The target is the bacterial [ribosomal protein bS18]-alanine N-acetyltransferase.

Target sequence: MRRADVVRVAEIEQKTYPFPWSLDIFIDCLKTGYLCRILDSDDGLAAYAIISVGAGEAHILNLCVVPERRRQKTGRHFLRELIAELSSMAIQRVILEVRPSNEAAQALYAGEGFKAIGLRRNYYPADSGREDALVLARTLQAAR

Starting minibinder sequence: EEEQRRRREEFFARLFERYFEGDVEEALERLRSLPYEDFVRAFHEYMDEARRRGKLPPKQARI

This is the structural model for those sequences.
């Protein structure tokens, strides 16, 4: 992801999520040296991810597949590419948070070897209050 | 790792000044005194605290 890509990412974030990250936050993530990745296609940006790596762990801070491309194959493909890159970096564990109401994402993560390790109470904003976050983790095997 | 530490310190300083009460230089000095792995863990803890305070958006994985 380059600085020019960040504007497109922020526009999609604003159009597709009721509680979007700001453009300034995406810029800060790029400057911090987080792992910032996109899945670009002939039809435009399909997905993006912001990942903090260090101390043997990777924390997925933002991962989005655009609504028009929210087929499990696109999300599964992108997630597998990210995991492969993290495995090459001596990362031992990948951690993410997901809404319990997002059953499709939970099913995809479970199928990709993520397991529940905890819960963050009232983590997400919601229309009528707040929603907990499921904390999921996948252990990565050391690269050969 | 010196470059990654420097970048995280700069980001931390900007966030602390915008979103936290207290002395940014005292917080930075504490972080700078840590070995790199402890620095990374402390950095994550500050980011998580900012999220709990509503100063940073929640982490989100949407597929």
């Amino acid at each position: 992801m380059r600085r020019a890509d960040v504007v497109r990412v922020a526009e999609i974030e604003q159009k597709t999520y009721p509680f979007p990250w700001s453009l300034d936050i995406f810029i800060d993530c790029l400057k911090t040296g987080y792992l910032c990745r996109i899945l670009d296609s002939d039809d435009g940006l399909a997905a993006y991810a912001i990942i903090s790596v260090g101390a043997g762990e990777a924390h997925i801070l933002n991962l989005c597949v655009v609504p028009e491309r929210r087929r499990q194959k696109t999300g599964r493909h992108f997630l597998r590419e990210l995991i492969a890159e993290l495995s090459s970096m001596a990362i031992q564990r990948v951690i993410l948070e997901v809404r319990p109401s997002n059953e499709a994402a939970q099913a995809l993560y479970a199928g990709e070897g993520f397991k529940a390790i905890g819960l963050r109470r009232n983590y997400y904003p919601a229309d009528s209050g707040r929603e907990d976050a499921l904390v999921l983790a996948r252990t990565l095997q050391a690269a050969r | 790792e010196e470059e990654q530490r420097r970048r995280r310190e700069e980001f931390f300083a900007r966030l602390f000044e915008r979103y936290f009460e207290g002395d940014v230089e005292e917080a930075l000095e504490r972080l700078r005194s840590l070995p790199y792995e402890d620095f990374v863990r402390a950095f994550h803890e500050y980011m998580d605290e900012a999220r709990r305070r509503g100063k940073l958006p929640p982490k989100q994985a949407r597929i």

All structures and binding effects described here are computed predictions, not measurements.

Q: How, does the binder mutation K59→M change binding to the target?

A: It sharply erodes predicted binding. In the binder's C-terminal loop, K59 forms a salt bridge with target E97, lies against L61, and hydrogen-bonds through its backbone to target Y123 and Y124. Methionine is similarly long but uncharged, and with it the binder cannot be placed reliably. The charge probably matters, and the starting design remains the current lead.

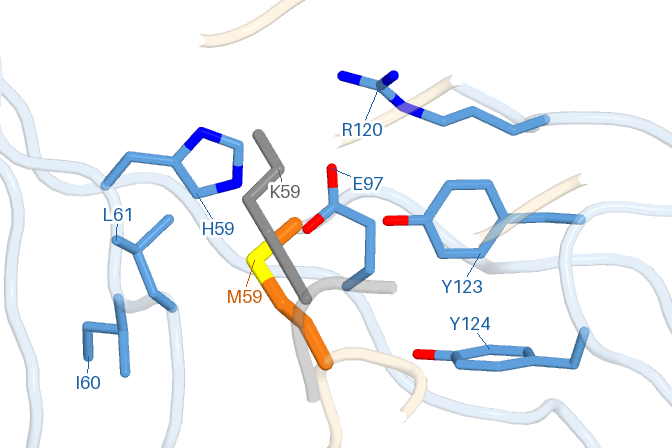
K59→M is shown with the old side chain in gray, the new one in orange, and target residues including L61, E97 and Y124 in blue. Dashes in these pictures mark polar contacts in a single prediction; some don't hold up in repeat predictions, and the text doesn't count them.

Q: Is binding lost with V40→F?

A: No, it is predicted to be preserved. Valine, on binder helix 3, rests on target G54 and A55, and the larger ring also reaches V53 and H59. Meanwhile the binder's loop loses hydrogen bonds to target Y17 and Y48, which may offset the added packing. This candidate is set aside.

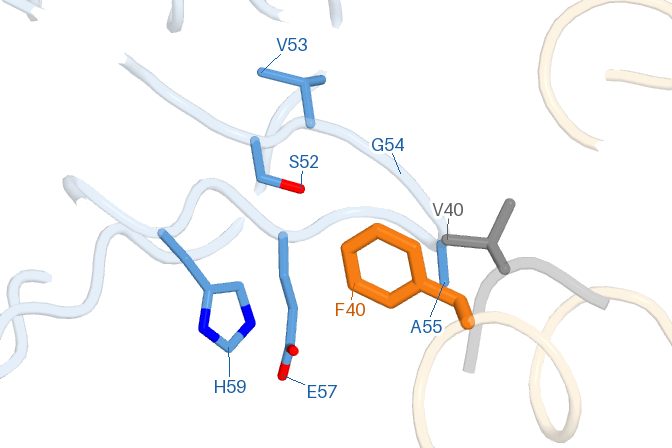
V40→F appears beside target V53, G54, A55 and H59.

Q: Please excuse the basic question, but what does R41→W do to affinity?

A: It leaves predicted affinity about where it was. Neither side chain at this helix 3 position keeps hold of the target, which may be why so different a residue is tolerated. Contacts shift around target Y123 and Y124 without a net benefit, and the current lead stands.

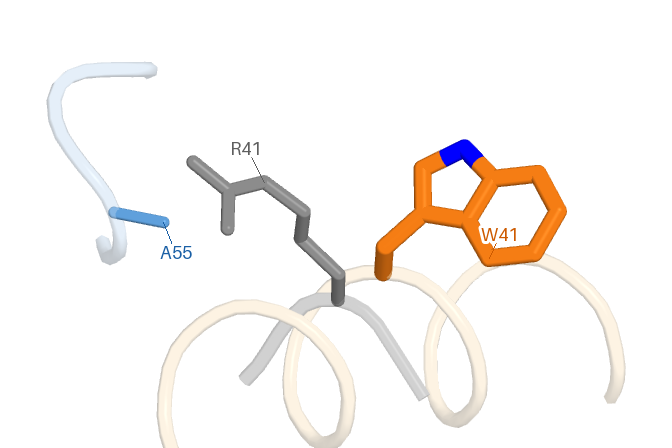
R41→W is drawn with target A55.

Q: Does the F11→L candidate gain or lose affinity?

A: Neither; computed affinity is essentially unchanged. On binder helix 1, F11 lies against target D28, T32 and Y34. Leucine keeps D28 and T32 but lets go of Y34, suggesting that this position can do without the aromatic contact. The mutation is not kept.

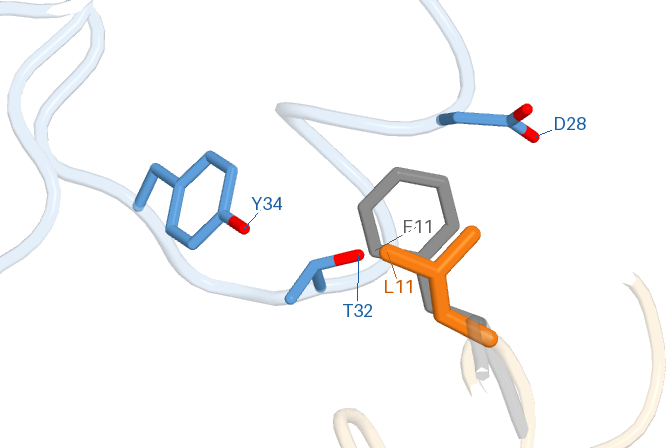
F11→L is shown with target D28, T32 and Y34.

Q: True or false: with K59→S, does the binder fall short of the current lead?

A: True, it is predicted to bind less well. Serine is short and neutral, so it cannot reproduce lysine's salt bridge to target E97, and no trustworthy bound arrangement emerges. Since both a hydrophobic and a polar replacement do worse, the site seems to favor a long, positively charged side chain. Binder K59 stays.

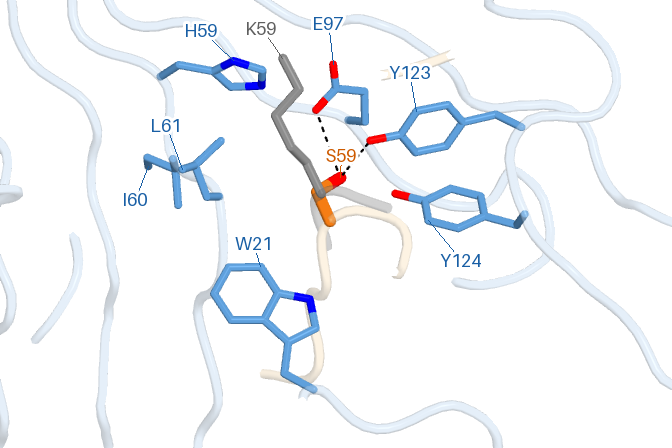
K59→S appears among target residues including W21, L61, E97 and Y123.

Q: Briefly, how does F11→Y change binding?

A: It boosts predicted binding, and this candidate becomes the current lead. Tyrosine keeps the packing against target D28 and T32 and gives up Y34. Elsewhere, binder P57 meets target I25, while binder R18 loses its salt bridge to target D28. A hydroxyl may suit this polar patch, since leucine touches the same residues without a gain, but no new hydrogen bond appears to confirm that.

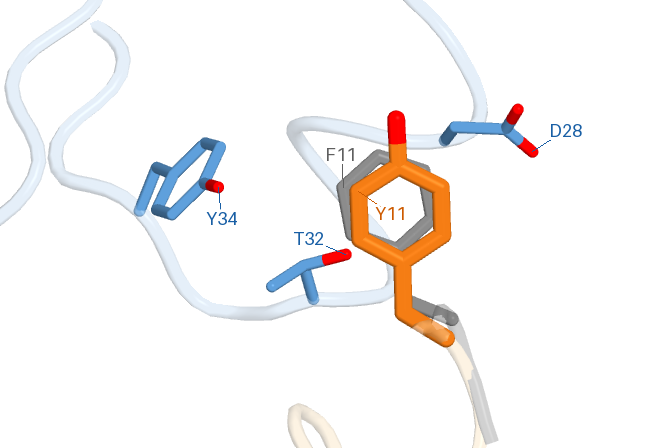
F11→Y is drawn beside target D28, T32 and Y34.

Q: Is binding lost with Q60→E?

A: No, the prediction is a gain. In the binder's loop, glutamine hydrogen-bonds to target E13 and leans on Y17. Glutamate instead lies against target R99 and Y124 and forms a salt bridge with R99, while the backbone hydrogen bonds to target L61 and L63 persist. Pairing the new negative charge with an arginine is the likely benefit. E60 joins Y11 in the current lead.

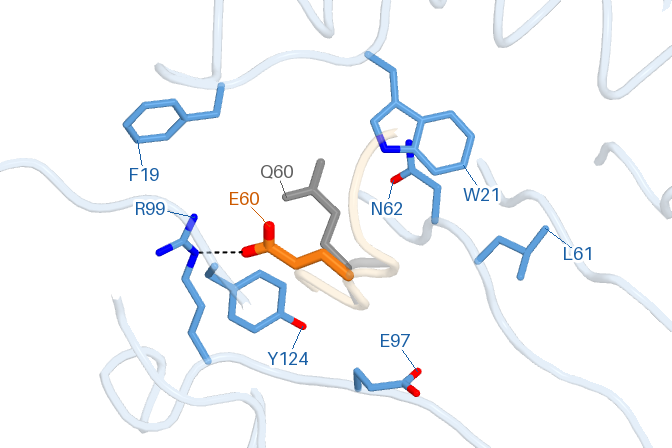
Q60→E is shown among target residues including L61, R99 and Y124.

Q: What does the combination F16→Y/E29→A/Y36→D/V40→F do to affinity?

A: It raises predicted affinity, and all four mutations enter the current lead. Binder positions 16 and 29, on helices 1 and 2, have no lasting target contact before or after. On helix 3, Y36 grazes target G54 and A55, whereas D36 does not, and F40 covers only G54 where valine also touched A55. These contacts do not explain the gain, and no single mutation can be credited; V40→F alone made little difference in the starting design.

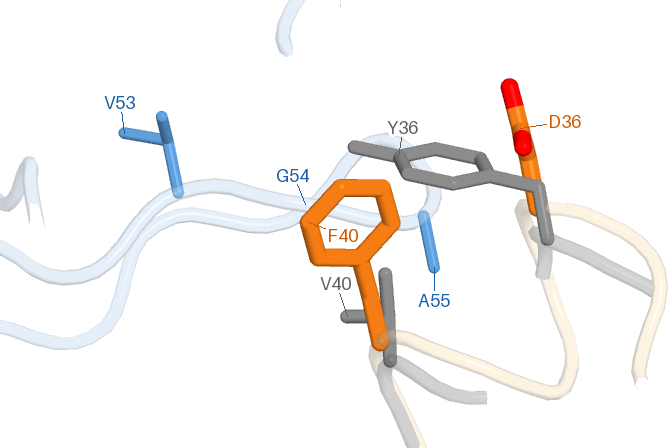
V40→F and Y36→D appear with target V53, G54 and A55.

Q: Does the R8→F candidate gain or lose affinity?

A: It loses predicted affinity and is dropped. From binder helix 1, R8 hydrogen-bonds to the backbone of target T32 and V53. Phenylalanine settles against target T32 and Y34, but its ring cannot donate those bonds, and the packing apparently does not make up for them.

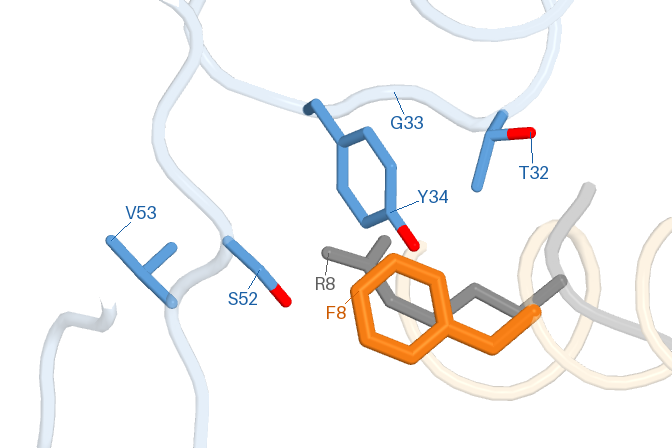
R8→F is drawn with target residues including T32, Y34 and V53.

Q: True or false: with F40→Y, is binding weaker than in the current lead?

A: False; it is expected to bind about as well. Either ring on helix 3 rests on target G54, where the lack of a side chain leaves the backbone accessible. The added hydroxyl finds no partner on the target, and binder F40 is retained.

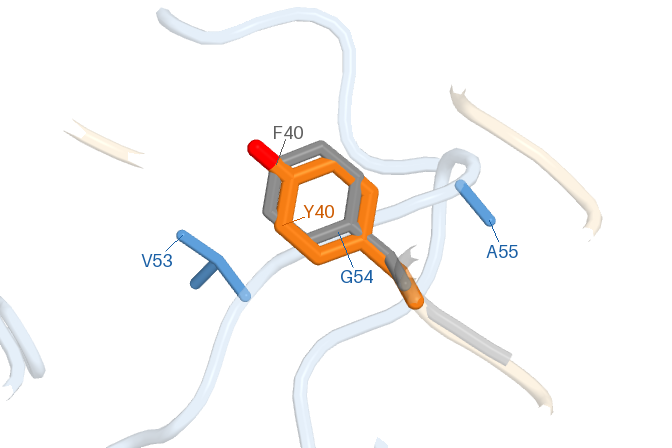
F40→Y is shown beside target V53, G54 and A55.

Q: In short, how does L56→F change binding?

A: It greatly weakens modelled binding. Leucine, in the binder's loop, only brushes target I25, and phenylalanine makes no persistent contact. Farther along, binder R62 and I63 lose backbone hydrogen bonds to target N102 and Y109. The ring may disturb how the loop lies, though the contacts hardly account for so large a drop. L56 stays.

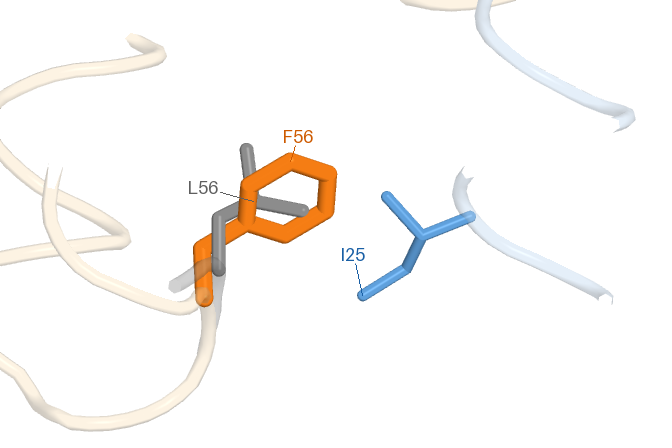
L56→F appears with target I25.

Q: Is binding lost with A61→W?

A: Yes, predicted binding declines steeply. This alanine in the binder's loop fits against target L96 and Y109, and its backbone pairs with that of target E97. Tryptophan additionally reaches target I60, L63 and L79, but the E97 pairing disappears, and neighboring binder R62 loses hydrogen bonds to target N62 and N102. The bulky ring probably pushes the loop out of place despite touching more of the target. Alanine is kept.

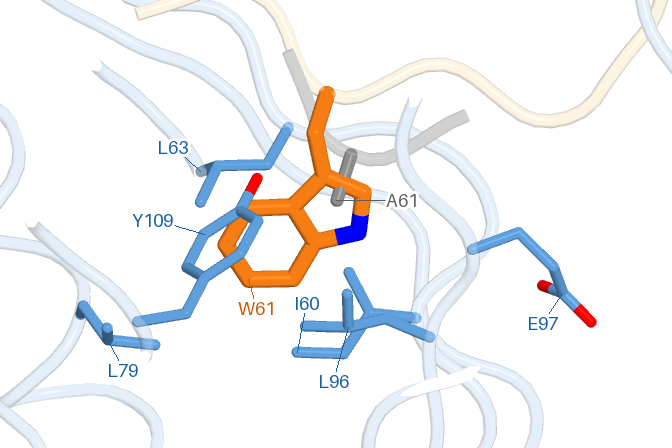
A61→W is drawn among target I60, L63, L79, L96, E97 and Y109.

Q: Forgive a simple question, but what does E37→V do to affinity?

A: It leaves computed affinity much the same. Both glutamate and valine at this helix 3 position touch target A55, and no other contact changes. The charge seems to matter little here, and the current lead keeps E37.

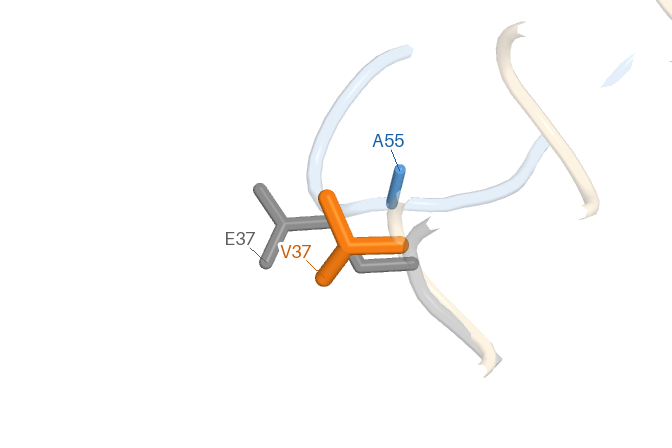
E37→V is shown next to target A55.

Q: Does the F40→L candidate gain or lose affinity?

A: It is predicted to lose affinity. Leucine still meets target G54, but its helix 3 neighbors E37, F43 and H44 lose their packing against target A55, Y34 and H59, respectively. New contacts from binder helix 1 do not appear to compensate. In this background, an aromatic ring may seat helix 3 better, which also fits the tolerance for tyrosine. F40 remains.

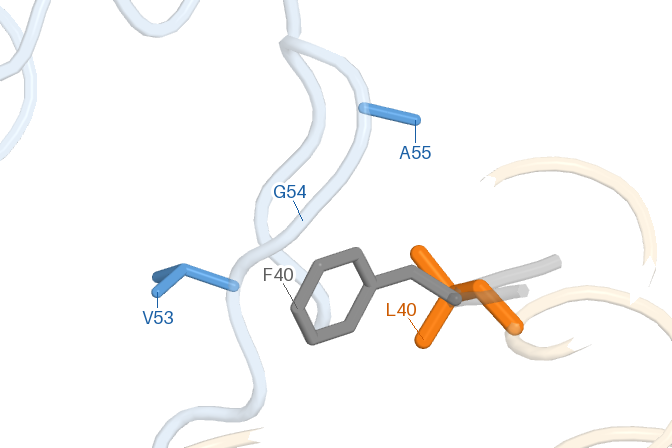
F40→L appears beside target V53, G54 and A55.

Q: True or false: with R8→K, does the binder hold the target less well than the current lead does?

A: True, its modelled binding is weaker. Lysine preserves the positive charge and the hydrogen bond to the backbone of target V53, but loses the one to T32. Together with the phenylalanine result, this suggests that arginine's broad, branched tip matters because it can span both backbone sites. Binder R8 is kept.

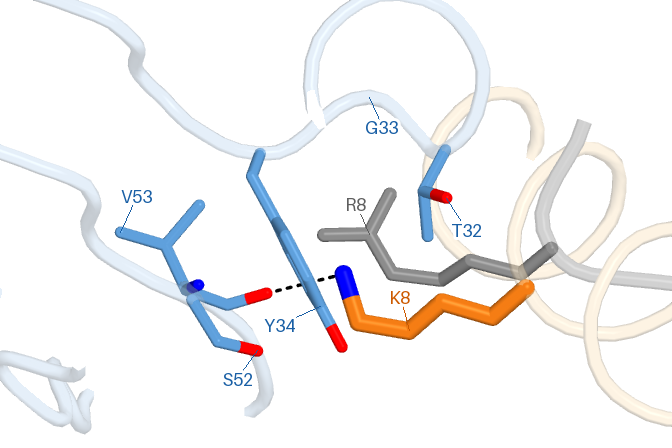
R8→K is shown with target residues including T32, G33 and V53.

Q: How, does Y46→F change binding?

A: It improves predicted binding, and this candidate becomes the current lead. The mutation removes a hydroxyl from binder helix 3, at a position where neither residue steadily touches the target. Contacts therefore offer no explanation, although better packing within the binder is one possibility.

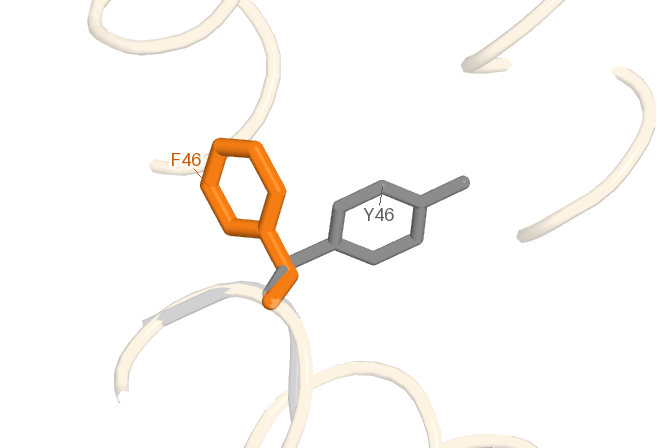
Y46→F is shown alone, with no target residue near enough to draw.

The best design overall carries F11→Y/F16→Y/E29→A/Y36→D/V40→F/Y46→F/Q60→E and is predicted to bind far better than the starting design.

Final sequence: EEEQRRRREEYFARLYERYFEGDVEEALARLRSLPDEDFFRAFHEFMDEARRRGKLPPKEARI

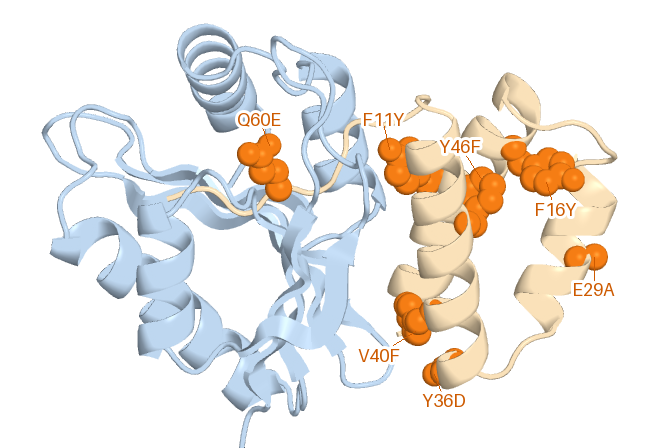
The whole final complex is shown with the target in pale blue, the binder in pale orange, and side chains that differ from the start as orange spheres.

Against this target, the predictions favor a binder whose C-terminal loop pairs its backbone with target L61, L63 and E97 while matching the nearby charges. That means lysine at binder position 59 for target E97, glutamate at 60 for target R99, and a small alanine at 61 against target L96 and Y109. Binder R62 pairs with target E13, binder I63 lies against a hydrophobic patch that includes target V65 and L108, and binder P57 and P58 rest on target aromatic rings, although no candidate tests these positions.

On the binder's helices, the predictions favor arginine at 8 to hydrogen-bond with the target backbone, tyrosine at 11 against target D28 and T32, and, in the later designs, an aromatic ring at 40 over target G54. They also prefer phenylalanine at 46, which has no steady target contact. Binder positions 37 and 41 tolerate the replacements tried.

The predictions argue against removing the charge at binder position 59, adding a bulky ring at 56 or 61, replacing R8 even with lysine, and using leucine at 40. Extra hydrophobic contact is not expected to help when it costs hydrogen bonds to the target's backbone.